Editing a minibinder against a DUF2938 domain-containing protein

The starting design was a helical minibinder of 69 residues, set against a DUF2938 domain-containing protein from Bacteroidota.

Starting design: MTKEEKGAFKYAMIYLFWNPNAGPKDAKKVAKQAKKDYAPEFKLSIEEAMKVYKKAFKVFKKLKKELGL

Target, possibly one domain of the full protein: MNQLNKSLLSGLTGTATMTMGSTLMSKIFSENFSEPDHLETMIARLAPQLSSRAKTIAGWGAHCAMGIVFATVFVEIWQTKKIKANWRNAIYLGTVSGVIGLLIWKTTFKLHPLPPWINYKKYYLQRIPAHIIFAVGATLAYRLAQPQADDDDHK

This is the structural model for those sequences.
Amino acid sequence: MNQLNKSLLSGLTGTATMTMGSTLMSKIFSENFSEPDHLETMIARLAPQLSSRAKTIAGWGAHCAMGIVFATVFVEIWQTKKIKANWRNAIYLGTVSGVIGLLIWKTTFKLHPLPPWINYKKYYLQRIPAHIIFAVGATLAYRLAQPQADDDDHK
Amino acid sequence: MTKEEKGAFKYAMIYLFWNPNAGPKDAKKVAKQAKKDYAPEFKLSIEEAMKVYKKAFKVFKKLKKELGL
Repeated sequence: MNQLNKSLLSGLTGTATMTMGSTLMSKIFSENFSEPDHLETMIARLAPQLSSRAKTIAGWGAHCAMGIVFATVFVEIWQTKKIKANWRNAIYLGTVSGVIGLLIWKTTFKLHPLPPWINYKKYYLQRIPAHIIFAVGATLAYRLAQPQADDDDHK
Repeated sequence: MTKEEKGAFKYAMIYLFWNPNAGPKDAKKVAKQAKKDYAPEFKLSIEEAMKVYKKAFKVFKKLKKELGL
């Protein structure tokens, strides 16, 4: 009943907070860590016939879709109540999902014929804090979608 | 070929696979689009990118003929 909506809310919120965090870190480290930019670039270089708007929409669409996939997994874990939706576990889930995201991005860049020309080592390392920010945003959204279960707030 | 010329060549080949009826007349259009899709990494002038497209077109046309397309 609420699980799909919790996954969508957590995924979109986590994606938005991640993108804001990656944009800030891009300024701090003088790199481009923007996930939707890199997805757009890869789509543009595989499907050059698409309009500029379609390329941008597809980049953001892919970014949001992956955020919803990760959040679906987080919501499933939280619904089992084996891992509580709190700040400590957000760091744990963010770190683990960051390693997974690192591997997904590394594989995607290796398979792509014309990947963006970025500092890959820095981008892969930045996947860990980016996913922690995602997990914090997703955790907040999940907790706000829980009208009855405030157990984590009092513990 | 330089890294930039290799990139422009690959882009042109991908463009031609999606647009197999494109010809040498499209060189300027494709060069402008390549510059946009590679920004800010792309340092070739429009003229240099047009030359790379024309090289890619010759290779693509040869491949198309050999494959019976």

The binder's first helix lay across two stretches of the target. Its K3 and E4 rested on target W117, K10 reached target P113 and L114, and Y11, I14, Y15 and W18 covered the target from L46 to Q49. The second helix and the following loop gathered around target R45, which formed a salt bridge with binder E41. All structures and binding effects described here were predicted by computation, and none was measured. Each design was built from, and compared with, the best so far, called the reference.

The first design carried K10F and Y15F. Binder K10 had hydrogen-bonded to the backbone of target P113, and Y15 had touched target P48. Predicted binding was reduced, and no reliable complex emerged. Phenylalanine cannot donate lysine's hydrogen bond, which may have contributed.

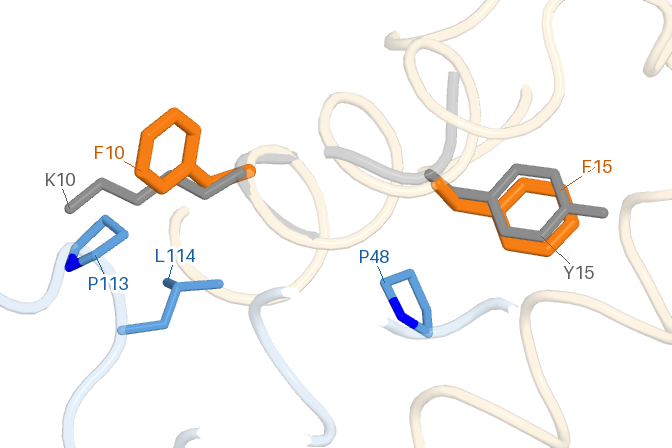
K10F and Y15F near target P48, P113 and L114, with old side chains gray, new ones orange and target residues blue. In every panel, a dashed line is a polar contact in that particular model; the text counts only contacts that most of the models share.

The next design combined I14L, D37E and E41Q. I14 had lain against target L46 and P48, while D37 and E41 had paired with target K55 and R45, respectively. It ranked worse, and its placement was uncertain. Losing the charge opposite R45 was one plausible cause.

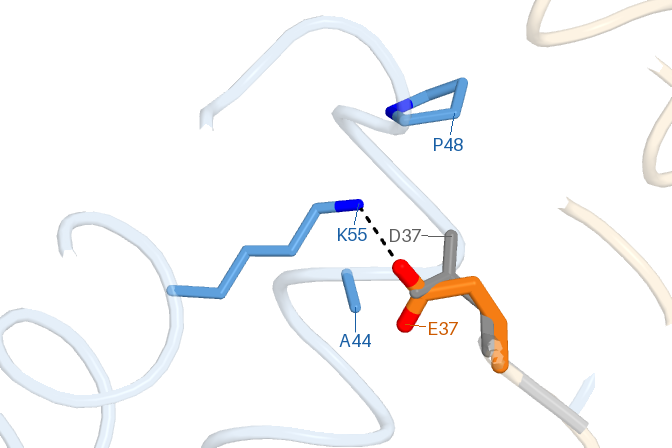
D37E near target A44, P48 and K55.

K3V, K10L and W18L changed the first helix, where K3 had touched target W117, and K10 and W18 had bonded to the target backbone at P113 and L46. Computed binding went down, leaving no dependable contacts to inspect. Leucine side chains could have supplied neither hydrogen bond.

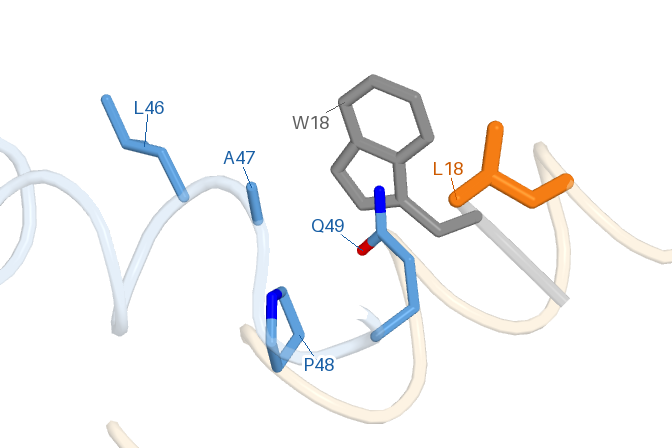
W18L near target L46, A47, P48 and Q49.

D37N and E41D altered the acids paired with target K55 and R45. The design was expected to enhance affinity and became the reference. N37 gave up the K55 salt bridge but still touched target A44 and kept a backbone hydrogen bond to R45. D41 lost contact with target P116, yet retained the R45 salt bridge, the packing against target W117 and a hydrogen bond to its backbone. The shorter acid may have held these partners with less flexibility to lose, although neither edit was tested alone.

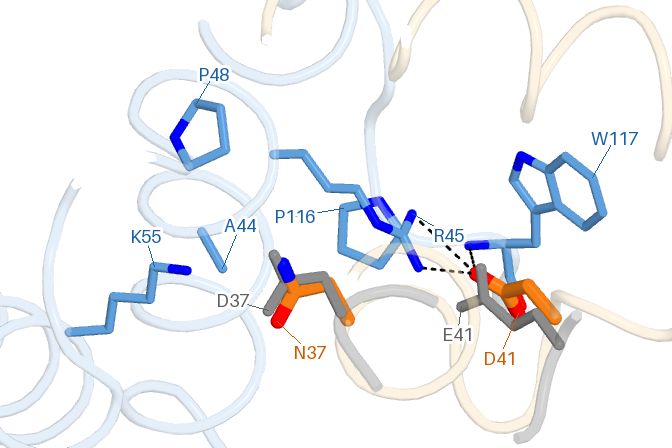
E41D and D37N near target A44, R45, K55, P116 and W117.

K3P and D41N replaced two residues that met target W117, with D41 also pairing with target R45. The design ranked far worse and had no well-defined binding position. Asparagine keeps aspartate's shape without its charge, so the salt bridge was probably missed, and proline may have disturbed the start of the helix.

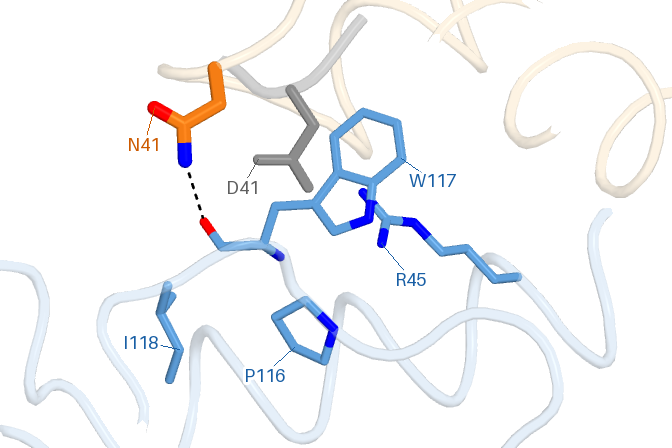
D41N near target R45, P116, W117 and I118.

Y11F and W18Q changed two aromatic residues beside target P48, of which W18 also bonded to the backbone of target L46. Predicted binding was greatly reduced, and the interface became uncertain. Glutamine can donate a hydrogen bond, but perhaps lacked the reach and broad surface of the indole ring.

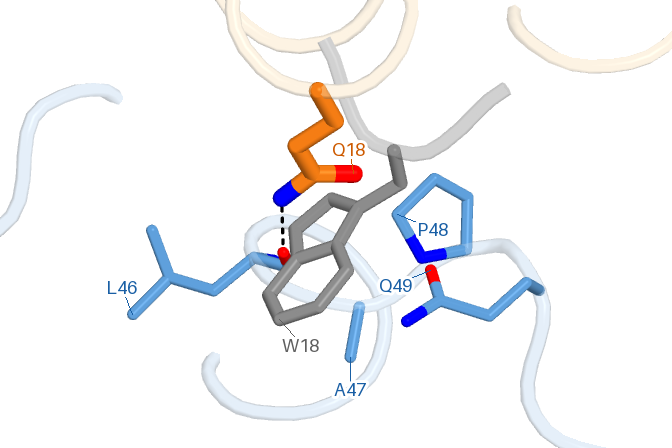
W18Q near target L46, A47, P48 and Q49.

Y38M came with K43G. Y38, on the second helix, had leaned on target R45 and L114, whereas loop residue K43 had no lasting target contact. Computed binding went up sharply, and both edits were carried forward. M38 made a backbone hydrogen bond to R45. Flexible methionine may have let the main chain settle closer, or glycine may have eased the neighboring turn.

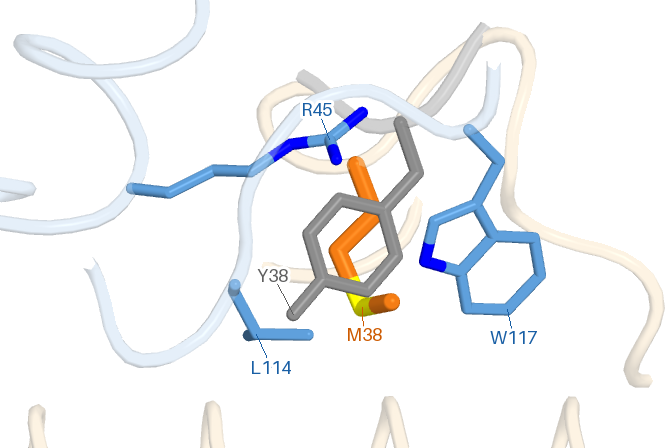
Y38M near target R45, L114 and W117.

K3Y, G7F and D41V all lay around target W117. K3 had rested against it, G7 had grazed it and target L114, and D41 had linked it to target R45. The design was predicted to be very harmful to binding and could not be placed reliably. Valine removed the carboxylate, and phenylalanine may have crowded the space beside the helix.

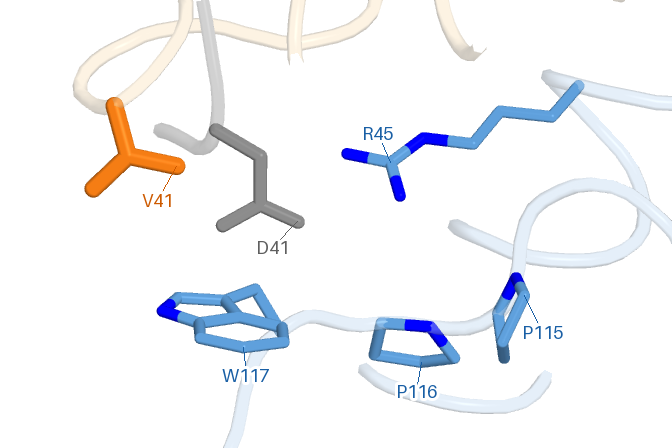
D41V near target R45, P115, P116 and W117.

Another design paired D41V with K36H, replacing a lysine that had hydrogen-bonded to target S52. It also ranked far worse, with no clear bound arrangement. Suspicion fell on the shared valine, whose side chain can form neither a salt bridge nor a hydrogen bond.

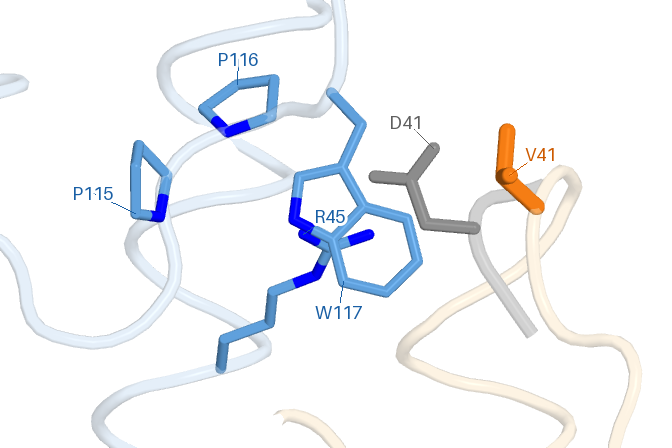
D41V beside target R45 and the P115 to W117 loop.

D41V was then combined with K3T and Q33R. K3 had contacted target W117, and Q33 had only brushed target P48. Computed binding went down steeply, again without a trustworthy complex. The same result with different companions strengthened the case against valine, without isolating it.

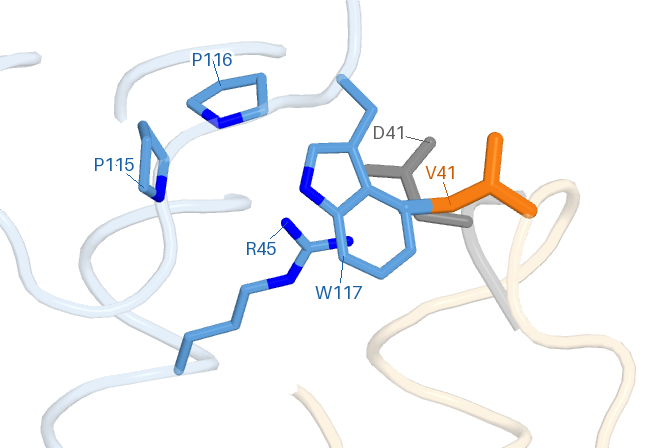
D41V with target R45, P115, P116 and W117.

A39E and D41L changed the binder loop facing target R45, which A39 had skimmed and D41 had held by its charge. Predicted binding was much reduced, and the new contacts were unresolved. An acid at position 39 apparently could not stand in for the one at 41.

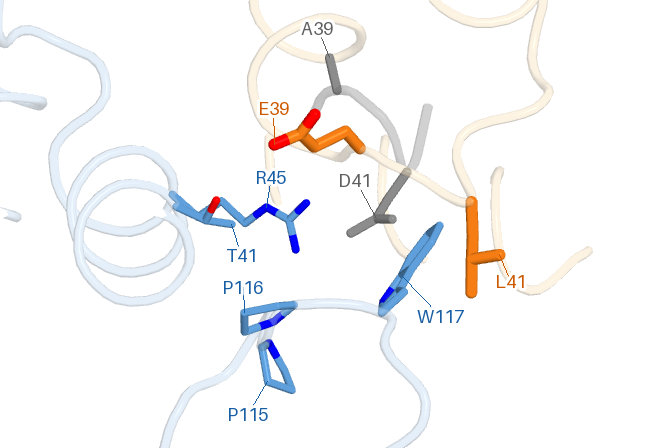
D41L and A39E near target T41, R45, P115, P116 and W117.

A39E appeared next with Y11N, which replaced a ring lying against target P48. This design ranked better and became the reference. N11 only grazed target L114, while E39 gained a backbone hydrogen bond to target R45. Elsewhere, binder N37 came to rest against R45, and binder I14 lost a contact with target P113. A closer fit around the arginine may have outweighed the lost packing, although E39 formed no salt bridge.

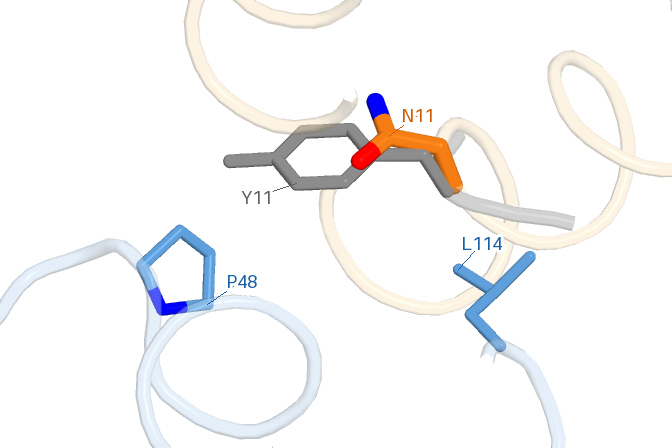
Y11N near target P48 and L114.

W18R and Q33D introduced two charges. W18 had bonded to the backbone of target L46 and lain against target Q49, while Q33 had scarcely reached target P48. The design was expected to reduce affinity greatly, and its position on the target was unsettled. Arginine, like leucine and glutamine before it, probably could not reproduce tryptophan's combination of a rigid ring and a hydrogen-bond donor.

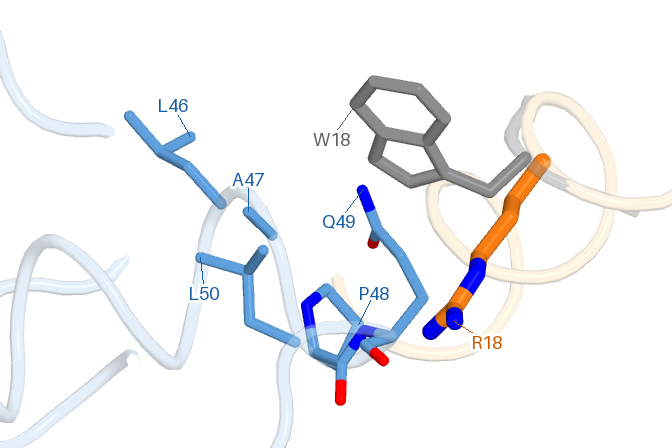
W18R, overlaid on the reference's pose, near target L46 through L50.

N37K and D41E altered two residues holding target R45, through a backbone hydrogen bond and a salt bridge, respectively. Computed binding went far down, and no convincing complex was found. Lysine may have been repelled by the arginine, and the longer acid may have fitted less well.

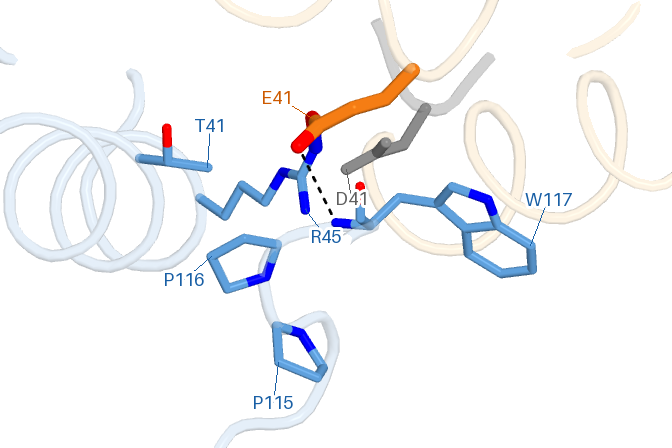
D41E near target T41, R45, P115, P116 and W117.

G7A, K35Q and K51E were made together. G7 had lightly touched target L114, while K35 and K51, on the second and third helices, had no persistent target contacts. Predicted binding was improved, and all three edits entered the reference. A7 now sat against target W117, and Q35 and E51 stayed out of the interface. Alanine may have filled a small gap and steadied the helix, though the binder's lower positive charge could also have helped.

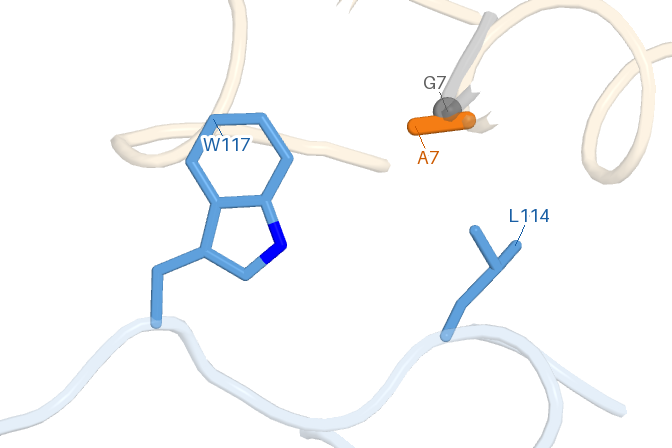
G7A near target L114 and W117.

E4F, A7V and N11F made the first helix more hydrophobic. E4 and A7 had contacted target W117, and N11 had just reached target L114. The design ranked far worse. F4 met W117, V7 met both L114 and W117, and F11 met target P48, while binder K36 and N37 gained hydrogen bonds to target S52 and K55. However, target R45 lost its packing with N37 and its backbone bond with E39, and binder K10 lost its packing against target P113. The added bulk may have shifted the binder away from contacts that mattered more.

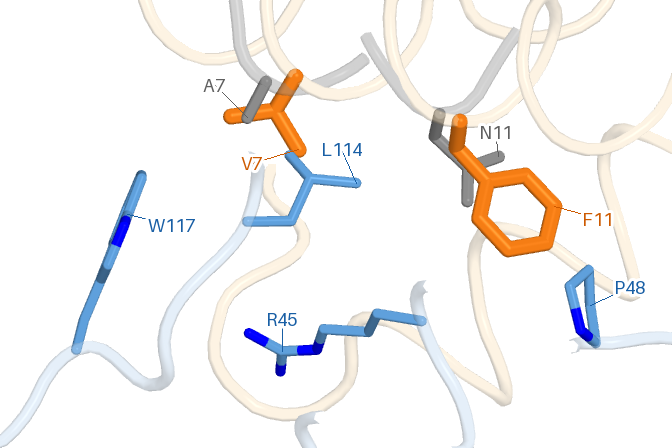
A7V and N11F near target R45, P48, L114 and W117.

M38Y and D41E restored two starting residues. M38 had made a backbone bond to target R45 and by now touched both it and target L114, while D41 had bridged R45 and target W117. The pair was predicted to be very harmful and gave no secure placement. Since charge was unchanged, the likelier problem was that the larger side chains did not suit the remodeled loop.

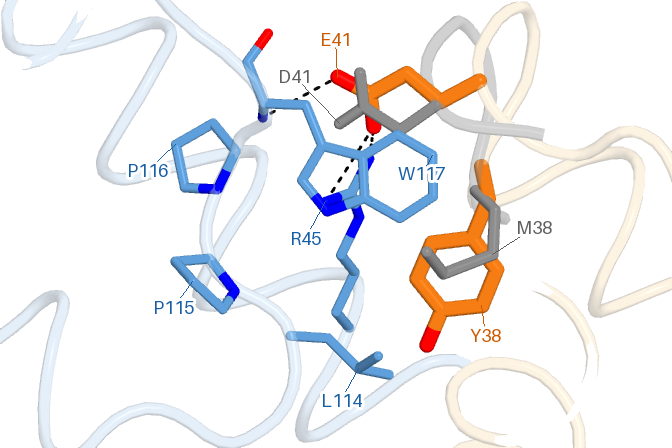
D41E and M38Y near target R45 and L114 through W117.

N37R and P40S replaced an asparagine held against target R45 and a proline at its fringe. Predicted binding was strongly reduced, and the bound geometry was unclear. As with lysine at position 37, a positive side chain may have been unwelcome near target R45 and K55. Removing proline could also have loosened the loop.

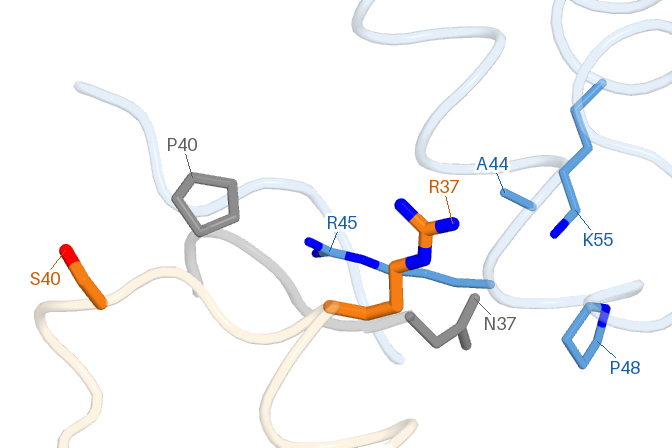
N37R and P40S, overlaid on the reference's pose, near target A44, R45, P48 and K55.

K10A and M38E changed two residues touching target L114, with K10 also bonded to target P113 and M38 to target R45. Computed binding went down heavily, and no interface could be assigned with confidence. Alanine removed a hydrogen-bond donor, and glutamate probably made a poor neighbor for the hydrophobic L114, despite the nearby arginine.

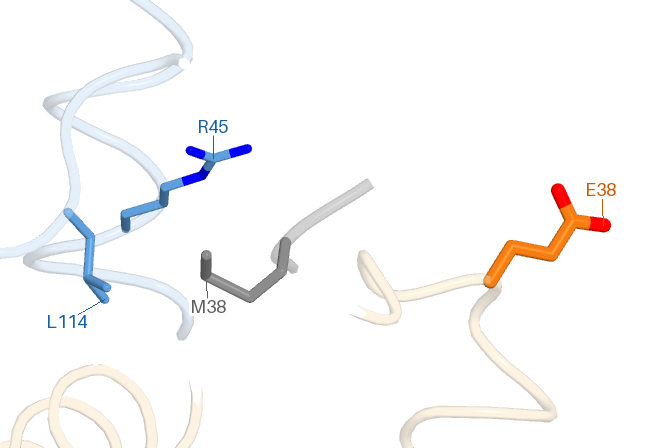
M38E, overlaid on the reference's pose, near target R45 and L114.

The best design overall carried G7A, Y11N, K35Q, D37N, Y38M, A39E, E41D, K43G and K51E. It ranked far better than the start, and its interface was predicted with confidence.

Final design: MTKEEKAAFKNAMIYLFWNPNAGPKDAKKVAKQAQKNMEPDFGLSIEEAMEVYKKAFKVFKKLKKELGL

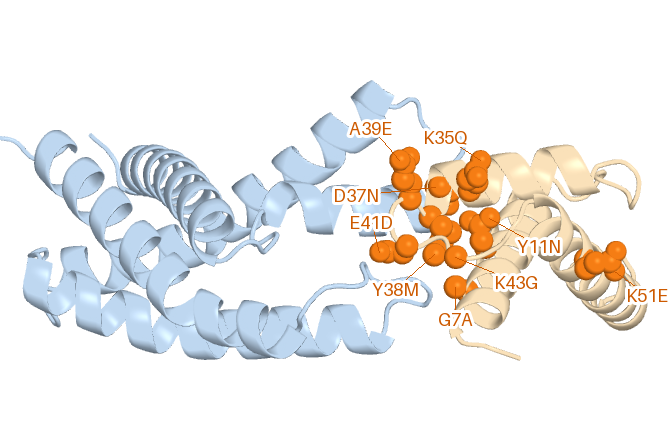
The whole final complex, with the target pale blue, the binder pale orange and side chains that differ from the start as orange spheres.

Because edits always came in groups, the preferences at single positions remained inferences. The predictions favored a binder that surrounded target R45, with backbone hydrogen bonds from positions 37 to 39 and a short acid, D41, linking R45 to target W117. Neutral asparagine suited position 37, flexible, nonpolar methionine suited 38, and glutamate was accepted at 39. Along the first helix, they favored K3, E4 and a small alanine at 7 against target W117, I14 against target L46, and the donors K10 and W18 reaching the target backbone at P113 and L46. They disfavored designs that neutralized or lengthened D41, put a positive charge at 37, placed a ring or an acid at 38, replaced K10 or W18, or brought larger hydrophobic side chains to position 7 and its neighbors on the helix face.